The target is proteasome assembly chaperone 4 from Glomeromycetes: MPSEPTTPLCKVYNSTHLFINQKVLFQITTFEDSAFIWVGVAENEVLGNLAVAMPPISSRNNNNNIKASATTILTKDLTETSKQFGQKLATKFKKQFFVSFNLPSNADQMMFSFAEKKVISMINEIWIP

The starting design is a 93-residue minibinder: SKLSRLQLQALLAIVIALAAIASGGEPIDIDADALIDKVRTKEEFEDAVVEVLKKLSDEVIRRLSERPIFRSAAELLKENGIDFEELIRRAQS

Predicted complex (target, then binder):
């Protein structure tokens, strides 16, 4: 009876990108079938909230099994950005994501879009099909 | 308040991610997905955290404790009834 688990490699990917005059920090930690995504800004590296997104469930071919489910696990405010982004990632990549998305409260939609695009770009480089 | 299974699993993923960061990106000998999947209770979560911490040298644990993001995570855990410093003590004893 086999009893030895696969020993997965936990890998950390970091990048820093400027949005106008704001340094945005990205940390992705990959596991075998999931990833932890942290996004923050320089000089305020906090873990302000946490959401989890589960990959879409594929059942009988007649079902529209399309969007991942996501839920806010912990938050220090009422933002939904970690949940919304987690749902997008799990839907697109068909994996579980733990997302902590920590842009300033005054961040506009362009800053959010910038950060989301950078995360997706990093994931595409990590999980080349 | 009482943490759900999903919340416990997410918090464990955070602990594993922070441990990997503190290890400088070096591999940690842990099947993270399997460990996360089996957690159902606060006690199983705490045991899993201790298992993760035991894979780390005292130096890596020190580096983990010095990071601002670790302090933020420890505060989140404490707000949910989990004393991360106690788990470190268990791992090192």
């Amino acid at each position: 009876m086999p009893s030895e688990p696969t020993t997965p490699l936990c890998k950390v990917y970091n990048s820093t990108h400027l949005f106008i005059n704001q340094k945005v920090l990205f940390q992705i930690t990959t596991f075998e079938d999931s990833a932890f995504i942290w996004v923050g800004v320089a000089e305020n590296e906090v873990l302000g909230n946490l959401a989890v997104a589960m990959p879409p469930i594929s059942s009988r071919n007649n079902n529209n099994n399309i969007k991942a489910s996501a839920t806010t696990i912990l938050t220090k405010d009422l933002t939904e950005t970690s949940k919304q982004f987690g749902q997008k990632l799990a839907t697109k990549f068909k994996k579980q994501f733990f997302v902590s998305f920590n842009l300033p409260s005054n961040a506009d939609q362009m800053m959010f879009s910038f950060a989301e695009k950078k995360v997706i770009s990093m994931i595409n480089e990590i999980w080349i099909p | 308040s009482k943490l759900s299974r999903l919340q416990l699993q997410a918090l464990l993923a955070i602990v594993i991610a922070l441990a990997a960061i503190a290890s400088g990106g070096e591999p940690i000998d842990i099947d993270a997905d399997a460990l996360i999947d089996k957690v159902r209770t606060k006690e199983e979560f705490e045991d899993a955290v201790v298992e993760v911490l035991k894979k780390l040298s005292d130096e890596v644990i020190r580096r983990l404790s010095e990071r601002p993001i670790f302090r933020s995570a420890a505060e989140l855990l404490k707000e949910n009834g989990i004393d991360f410093e106690e788990l470190i003590r268990r791992a090192q004893s």

The site on the target combines strands, which carry hydrophobic residues such as Phe36, Trp38, Leu50, Ile73 and Phe98, with loops that include Pro8 to Cys10, Phe31 to Asp33 and Glu45 to Leu47. The binder meets it mainly through its first, second and fifth helices. Every structure and binding outcome here comes from computation, not measurement. Each trial is compared with the baseline, the best design up to that point.

## Trial 1: position 69

Is the I69Q variant predicted to bind more tightly than the baseline? No, binding is essentially unchanged. Ile69, in the binder's fifth helix, rests against the target's Trp38. Glutamine keeps that contact and adds hydrogen bonds to the target's Gln27 and the backbone of Glu45, but some packing elsewhere slips away. The gains and losses may cancel, and isoleucine stays.

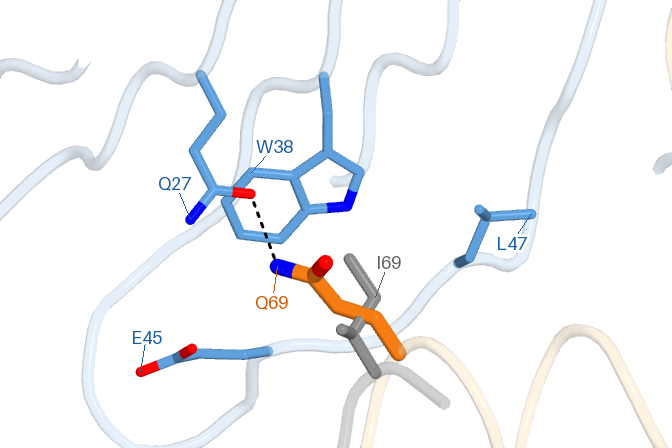
I69Q near the target's Gln27, Trp38 and Glu45, with the old side chain gray, the new one orange and target residues blue. Dashes in these pictures mark polar contacts in a single prediction; the text counts only contacts that most of the models share.

## Trial 2: position 68

Does P68N reduce predicted binding? No, binding holds. Proline and asparagine alike only graze the target's Glu45, so this fifth-helix position seems to contribute little. The baseline keeps proline.

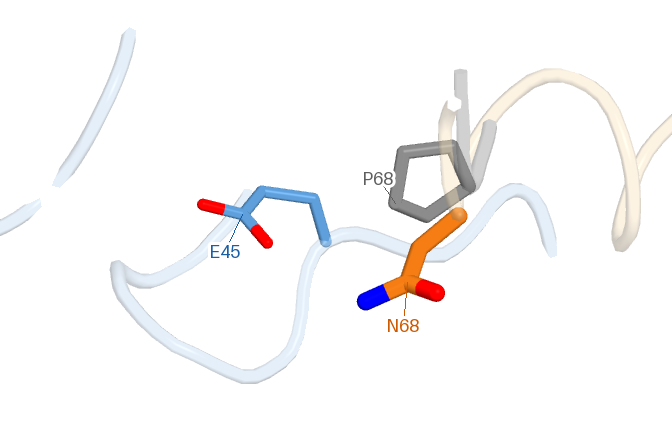
P68N beside the target's Glu45.

## Trial 3: position 6

Does L6D loosen the binder's hold on the target? No, the modelled hold becomes firmer. Leu6, in the first helix, packs against the target's Val52, whereas aspartate merely brushes Ile73. The binder's Leu11 also loses touch with the target's Leu74. These contacts do not explain the gain, though an acidic residue near the start of a helix can stabilize it. L6D joins the baseline.

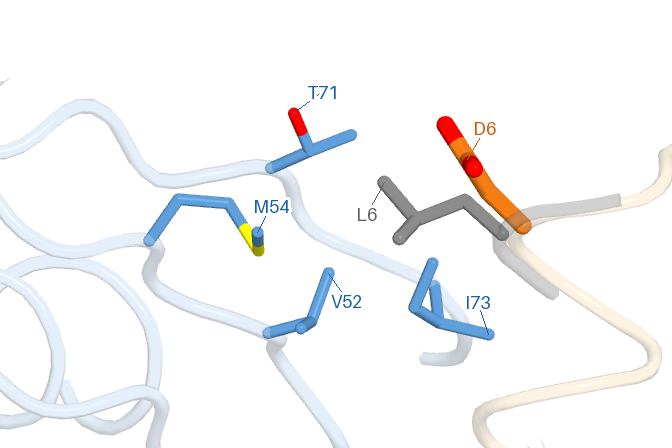
L6D with the target's Val52, Met54, Thr71 and Ile73.

## Trial 4: position 72

Does S72A make for tighter binding? No, predicted binding is weaker. Ser72, in the fifth helix, hydrogen-bonds to the backbone of the target's Leu47. Alanine has no hydroxyl and hardly reaches that residue, so the missing bond is the likely cost. Serine stays.

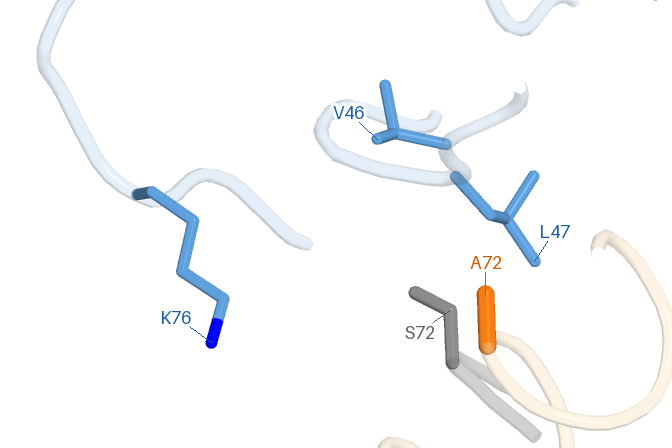
S72A near the target's Val46, Leu47 and Lys76.

## Trial 5: position 33

Does D33Y reduce binding? Yes, the prediction is that it does. The binder's Asp33, in the second helix, hydrogen-bonds to the target's Ser34 and to the backbone of its Glu32 and Asp33, despite the like charge nearby. Tyrosine makes no lasting contact, although the binder's Leu11 regains the target's Leu74. The ring may be too bulky to settle against this loop, and the mutation is dropped.

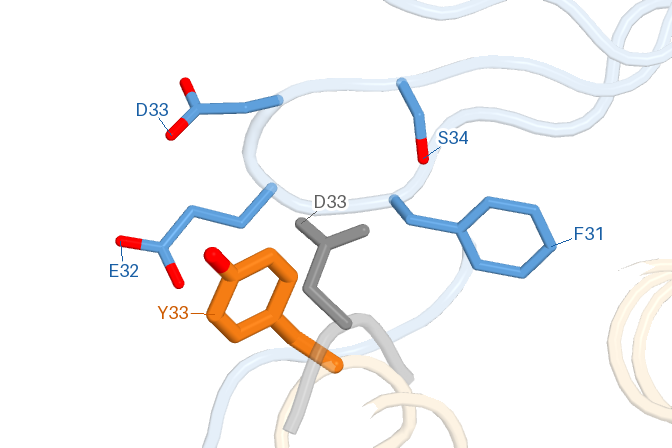
D33Y beside the target's Phe31, Glu32, Asp33 and Ser34.

## Trial 6: position 17

Does A17E weaken the binder's grip? Yes, the predicted grip is far weaker. Ala17, in the first helix, sits against the target's Thr29 and Phe36. With glutamate, the model finds no reliable bound arrangement. A longer side chain probably lacks room here, and burying a charge would add to the penalty. Alanine stays.

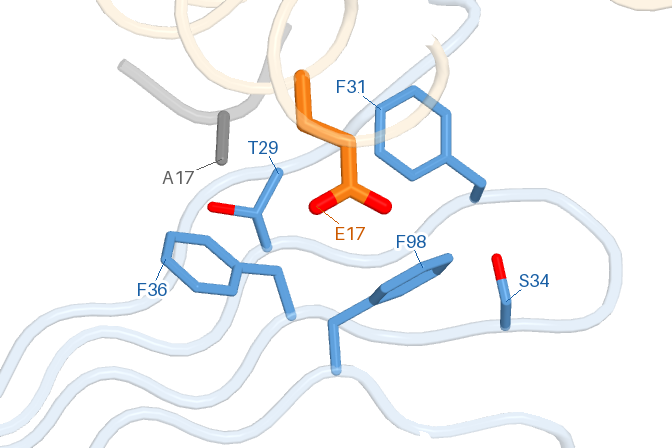
A17E among the target's Thr29, Phe31, Ser34, Phe36 and Phe98.

## Trial 7: position 16

Does the I16F variant bind more tightly? No, computed binding is weaker. Both side chains pack against the target's Phe31 from the first helix, and the variant even gains a salt bridge from the binder's Glu75 to the target's Lys76. The contacts leave the loss unexplained, and isoleucine is retained.

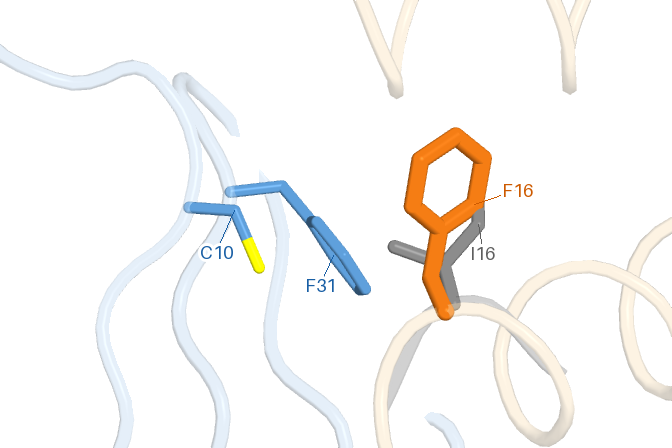
I16F with the target's Cys10 and Phe31.

## Trial 8: position 10

Does A10L cut into binding? Yes, predicted binding falls sharply. Ala10, in the first helix, nestles against the target's Ile73 and Phe98, while the leucine variant cannot be placed on the target with confidence. Leucine suits hydrophobic neighbors chemically, so size is the likely problem. The baseline is unchanged.

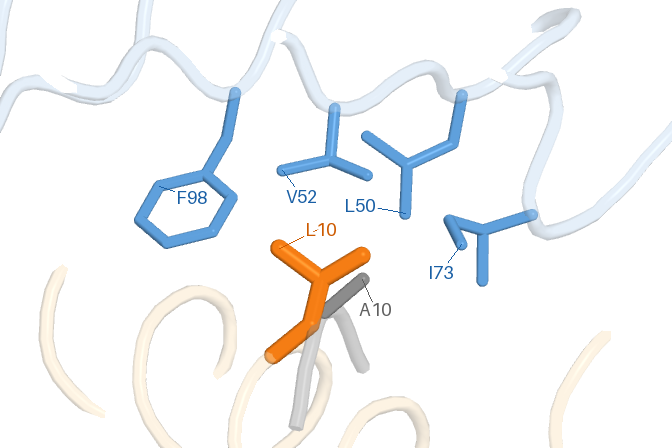
A10L among the target's Leu50, Val52, Ile73 and Phe98.

## Trial 9: position 10

Does A10K reduce the binder's hold? Yes, the modelled hold is greatly reduced. Alanine's fit against the target's Ile73 and Phe98 again gives way to an uncertain placement. Lysine brings a charge to a greasy patch, but since neutral leucine also fares badly, lack of space is the simpler reading. Alanine stays.

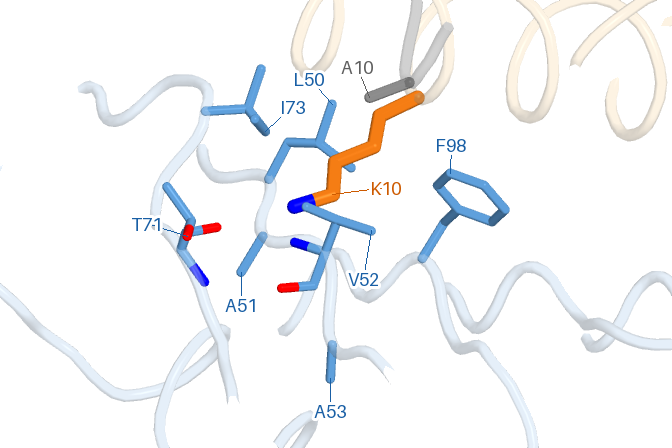
A10K, overlaid on the baseline's pose, with the target's Leu50, Val52, Ile73 and Phe98.

## Trial 10: position 17

Does A17L tighten binding? No, it is predicted to be weaker. Where alanine fits against the target's Thr29 and Phe36, leucine yields no dependable pose. The loss is smaller than with glutamate, which suggests that bulk hurts here and charge makes matters worse. The mutation is set aside.

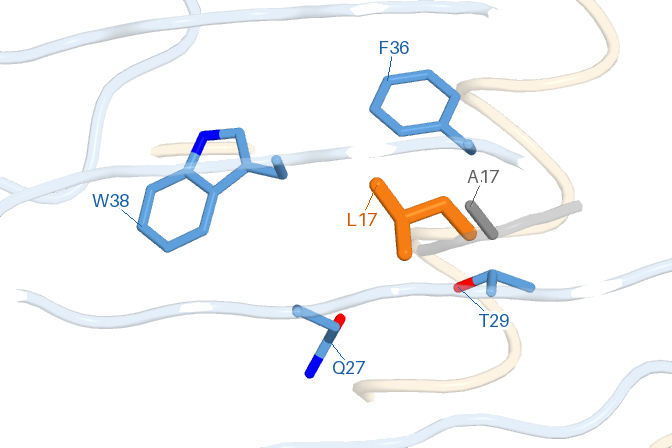
A17L near the target's Gln27, Thr29, Phe36 and Trp38.

## Trial 11: position 33

Does D33S reduce binding? No, in the model binding holds. Serine gives up aspartate's hydrogen bonds and only skims the target's Glu32, and the binder's Ile69 stops packing on the target's Glu45. However, serine also removes the repulsion from the target's Asp33, which may offset those losses. Lost hydrogen bonds alone therefore seem unlikely to explain the tyrosine result. Aspartate remains.

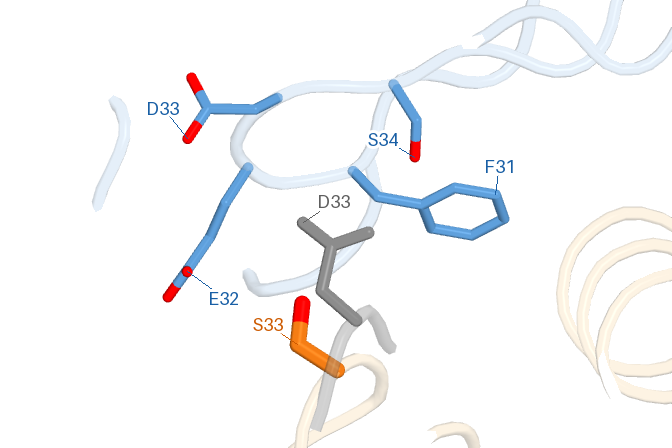
D33S beside the target's Phe31, Glu32, Asp33 and Ser34.

## Trial 12: position 28

Does I28L loosen the hold? No, the predicted hold is firmer. Ile28, in the loop after the binder's first helix, lightly touches the target's Pro8 and Leu9. With leucine, the backbone hydrogen-bonds to that of the target's Cys10, and the binder's Asp29 packs on Leu9, though Ile69 loses its packing on the target's Glu45. Leucine branches farther from the backbone than isoleucine does, which may let the loop settle closer. I28L is carried forward.

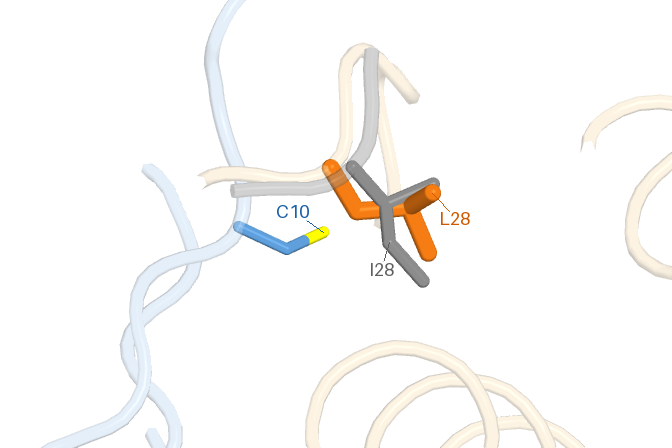
I28L beside the target's Cys10.

## Trial 13: positions 21 and 30

Does the I21N+I30V variant bind more tightly? Yes, predicted binding is tighter. In the first helix, Asn21 keeps isoleucine's packing on the target's Val12 and Gln27 and adds a hydrogen bond to Asn14. In the loop, Val30, like Ile30, barely reaches the target's Pro8 to Cys10. The binder's Pro68 and Ile69 also engage the target's Glu45. The bond to Asn14 is a plausible contributor, but neither mutation is tested alone, so neither can take the credit. Both enter the baseline.

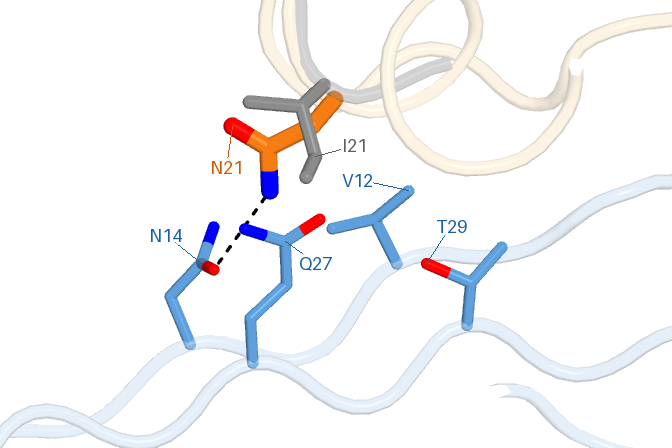
I21N with the target's Val12, Asn14, Gln27 and Thr29.

## Trial 14: position 38

Does K38R lower binding? No, computed binding stays about level. Neither lysine nor arginine makes steady contact from this second-helix position. Elsewhere, the binder's Ile36 gains packing on the target's Phe98, while Ile69 loses its backbone bond to the target's Glu45. Exchanging similar charges away from the interface seems to matter little, and lysine stays.

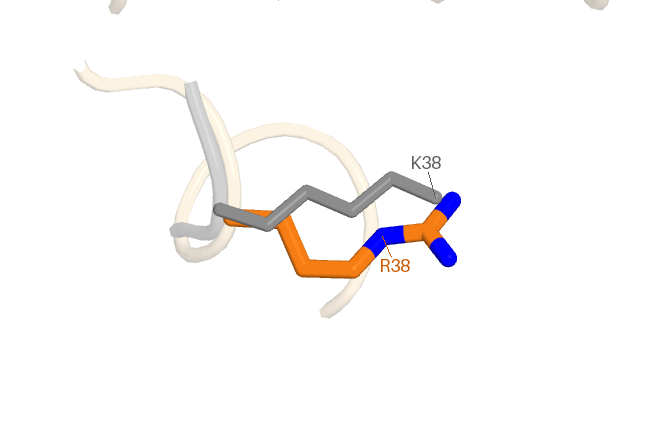
K38R, with no target residue near enough to draw.

## Trial 15: position 14

Does I14V weaken the grip? No, the grip is predicted to strengthen. Ile14, in the first helix, packs against the target's Phe36, Leu47 and Leu50. Valine, one carbon smaller, keeps Phe36 and Leu50 but lets go of Leu47, and the binder's Ile36 now reaches the target's Phe98. Trimming the side chain may let the helices seat more snugly. I14V is kept.

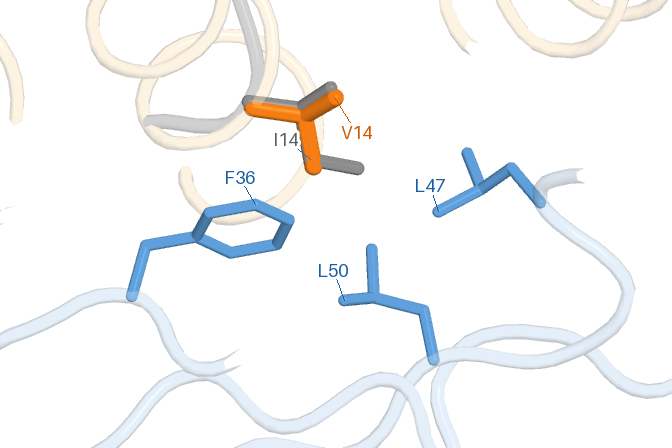
I14V against the target's Phe36, Leu47 and Leu50.

## Trial 16: position 28

Does L28F give tighter binding? No, predicted binding is essentially unchanged. Phenylalanine preserves leucine's backbone bond to the target's Cys10 and adds packing there. Meanwhile, the binder's Ile69 loses its backbone bond to the target's Glu45, and Leu76 parts from the target's Leu74. The ring appears to be tolerated without net benefit, so leucine stays.

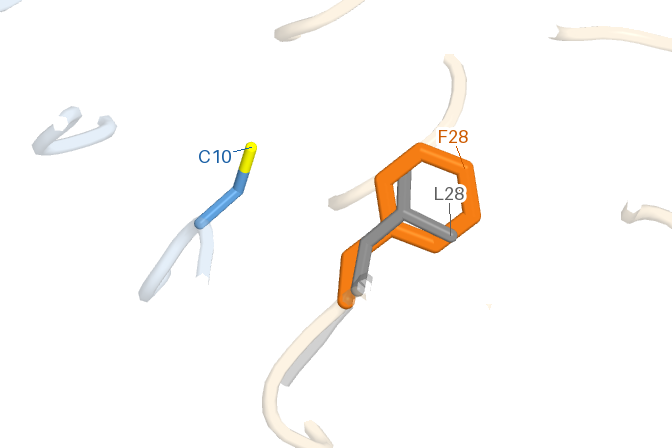
L28F beside the target's Cys10.

## What the predictions favor

The best design carries L6D+I14V+I21N+I28L+I30V. It is predicted to bind far better than the starting design, with a confidently modelled interface.

Its sequence is: SKLSRDQLQALLAVVIALAANASGGEPLDVDADALIDKVRTKEEFEDAVVEVLKKLSDEVIRRLSERPIFRSAAELLKENGIDFEELIRRAQS

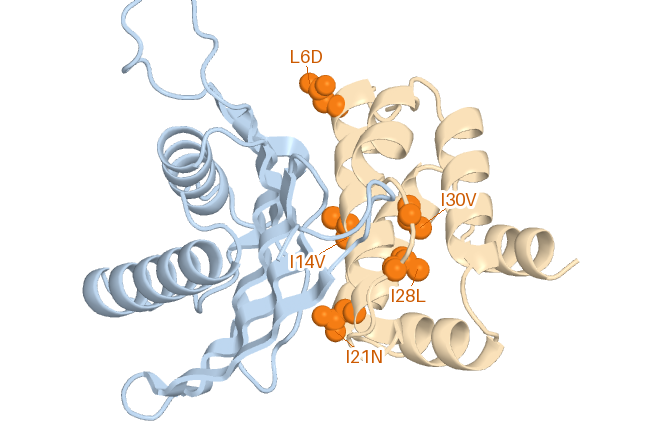
The final complex, with the target pale blue, the binder pale orange and the mutated side chains as orange spheres.

The predictions favor a close fit between the binder's first helix and the target's strands. That means alanine at position 10 against Ile73 and Phe98, alanine at 17 against Thr29 and Phe36, and valine at 14 against Phe36 and Leu50. Isoleucine is preferred to phenylalanine at 16, beside the target's Phe31.

Around this core, they favor Ser72, whose hydroxyl bonds to the target's Leu47 backbone, and leucine or phenylalanine at 28, where the backbone pairs with the target's Cys10. Asn21 and Val30 are supported only as a pair, and Asp6 helps for reasons the contacts do not reveal. Position 33 accepts aspartate or serine, and position 69 accepts isoleucine or glutamine against the target's Trp38.

The changes to avoid are larger or charged side chains at 10 and 17, aromatic rings at 16 and 33, and loss of the hydroxyl at 72.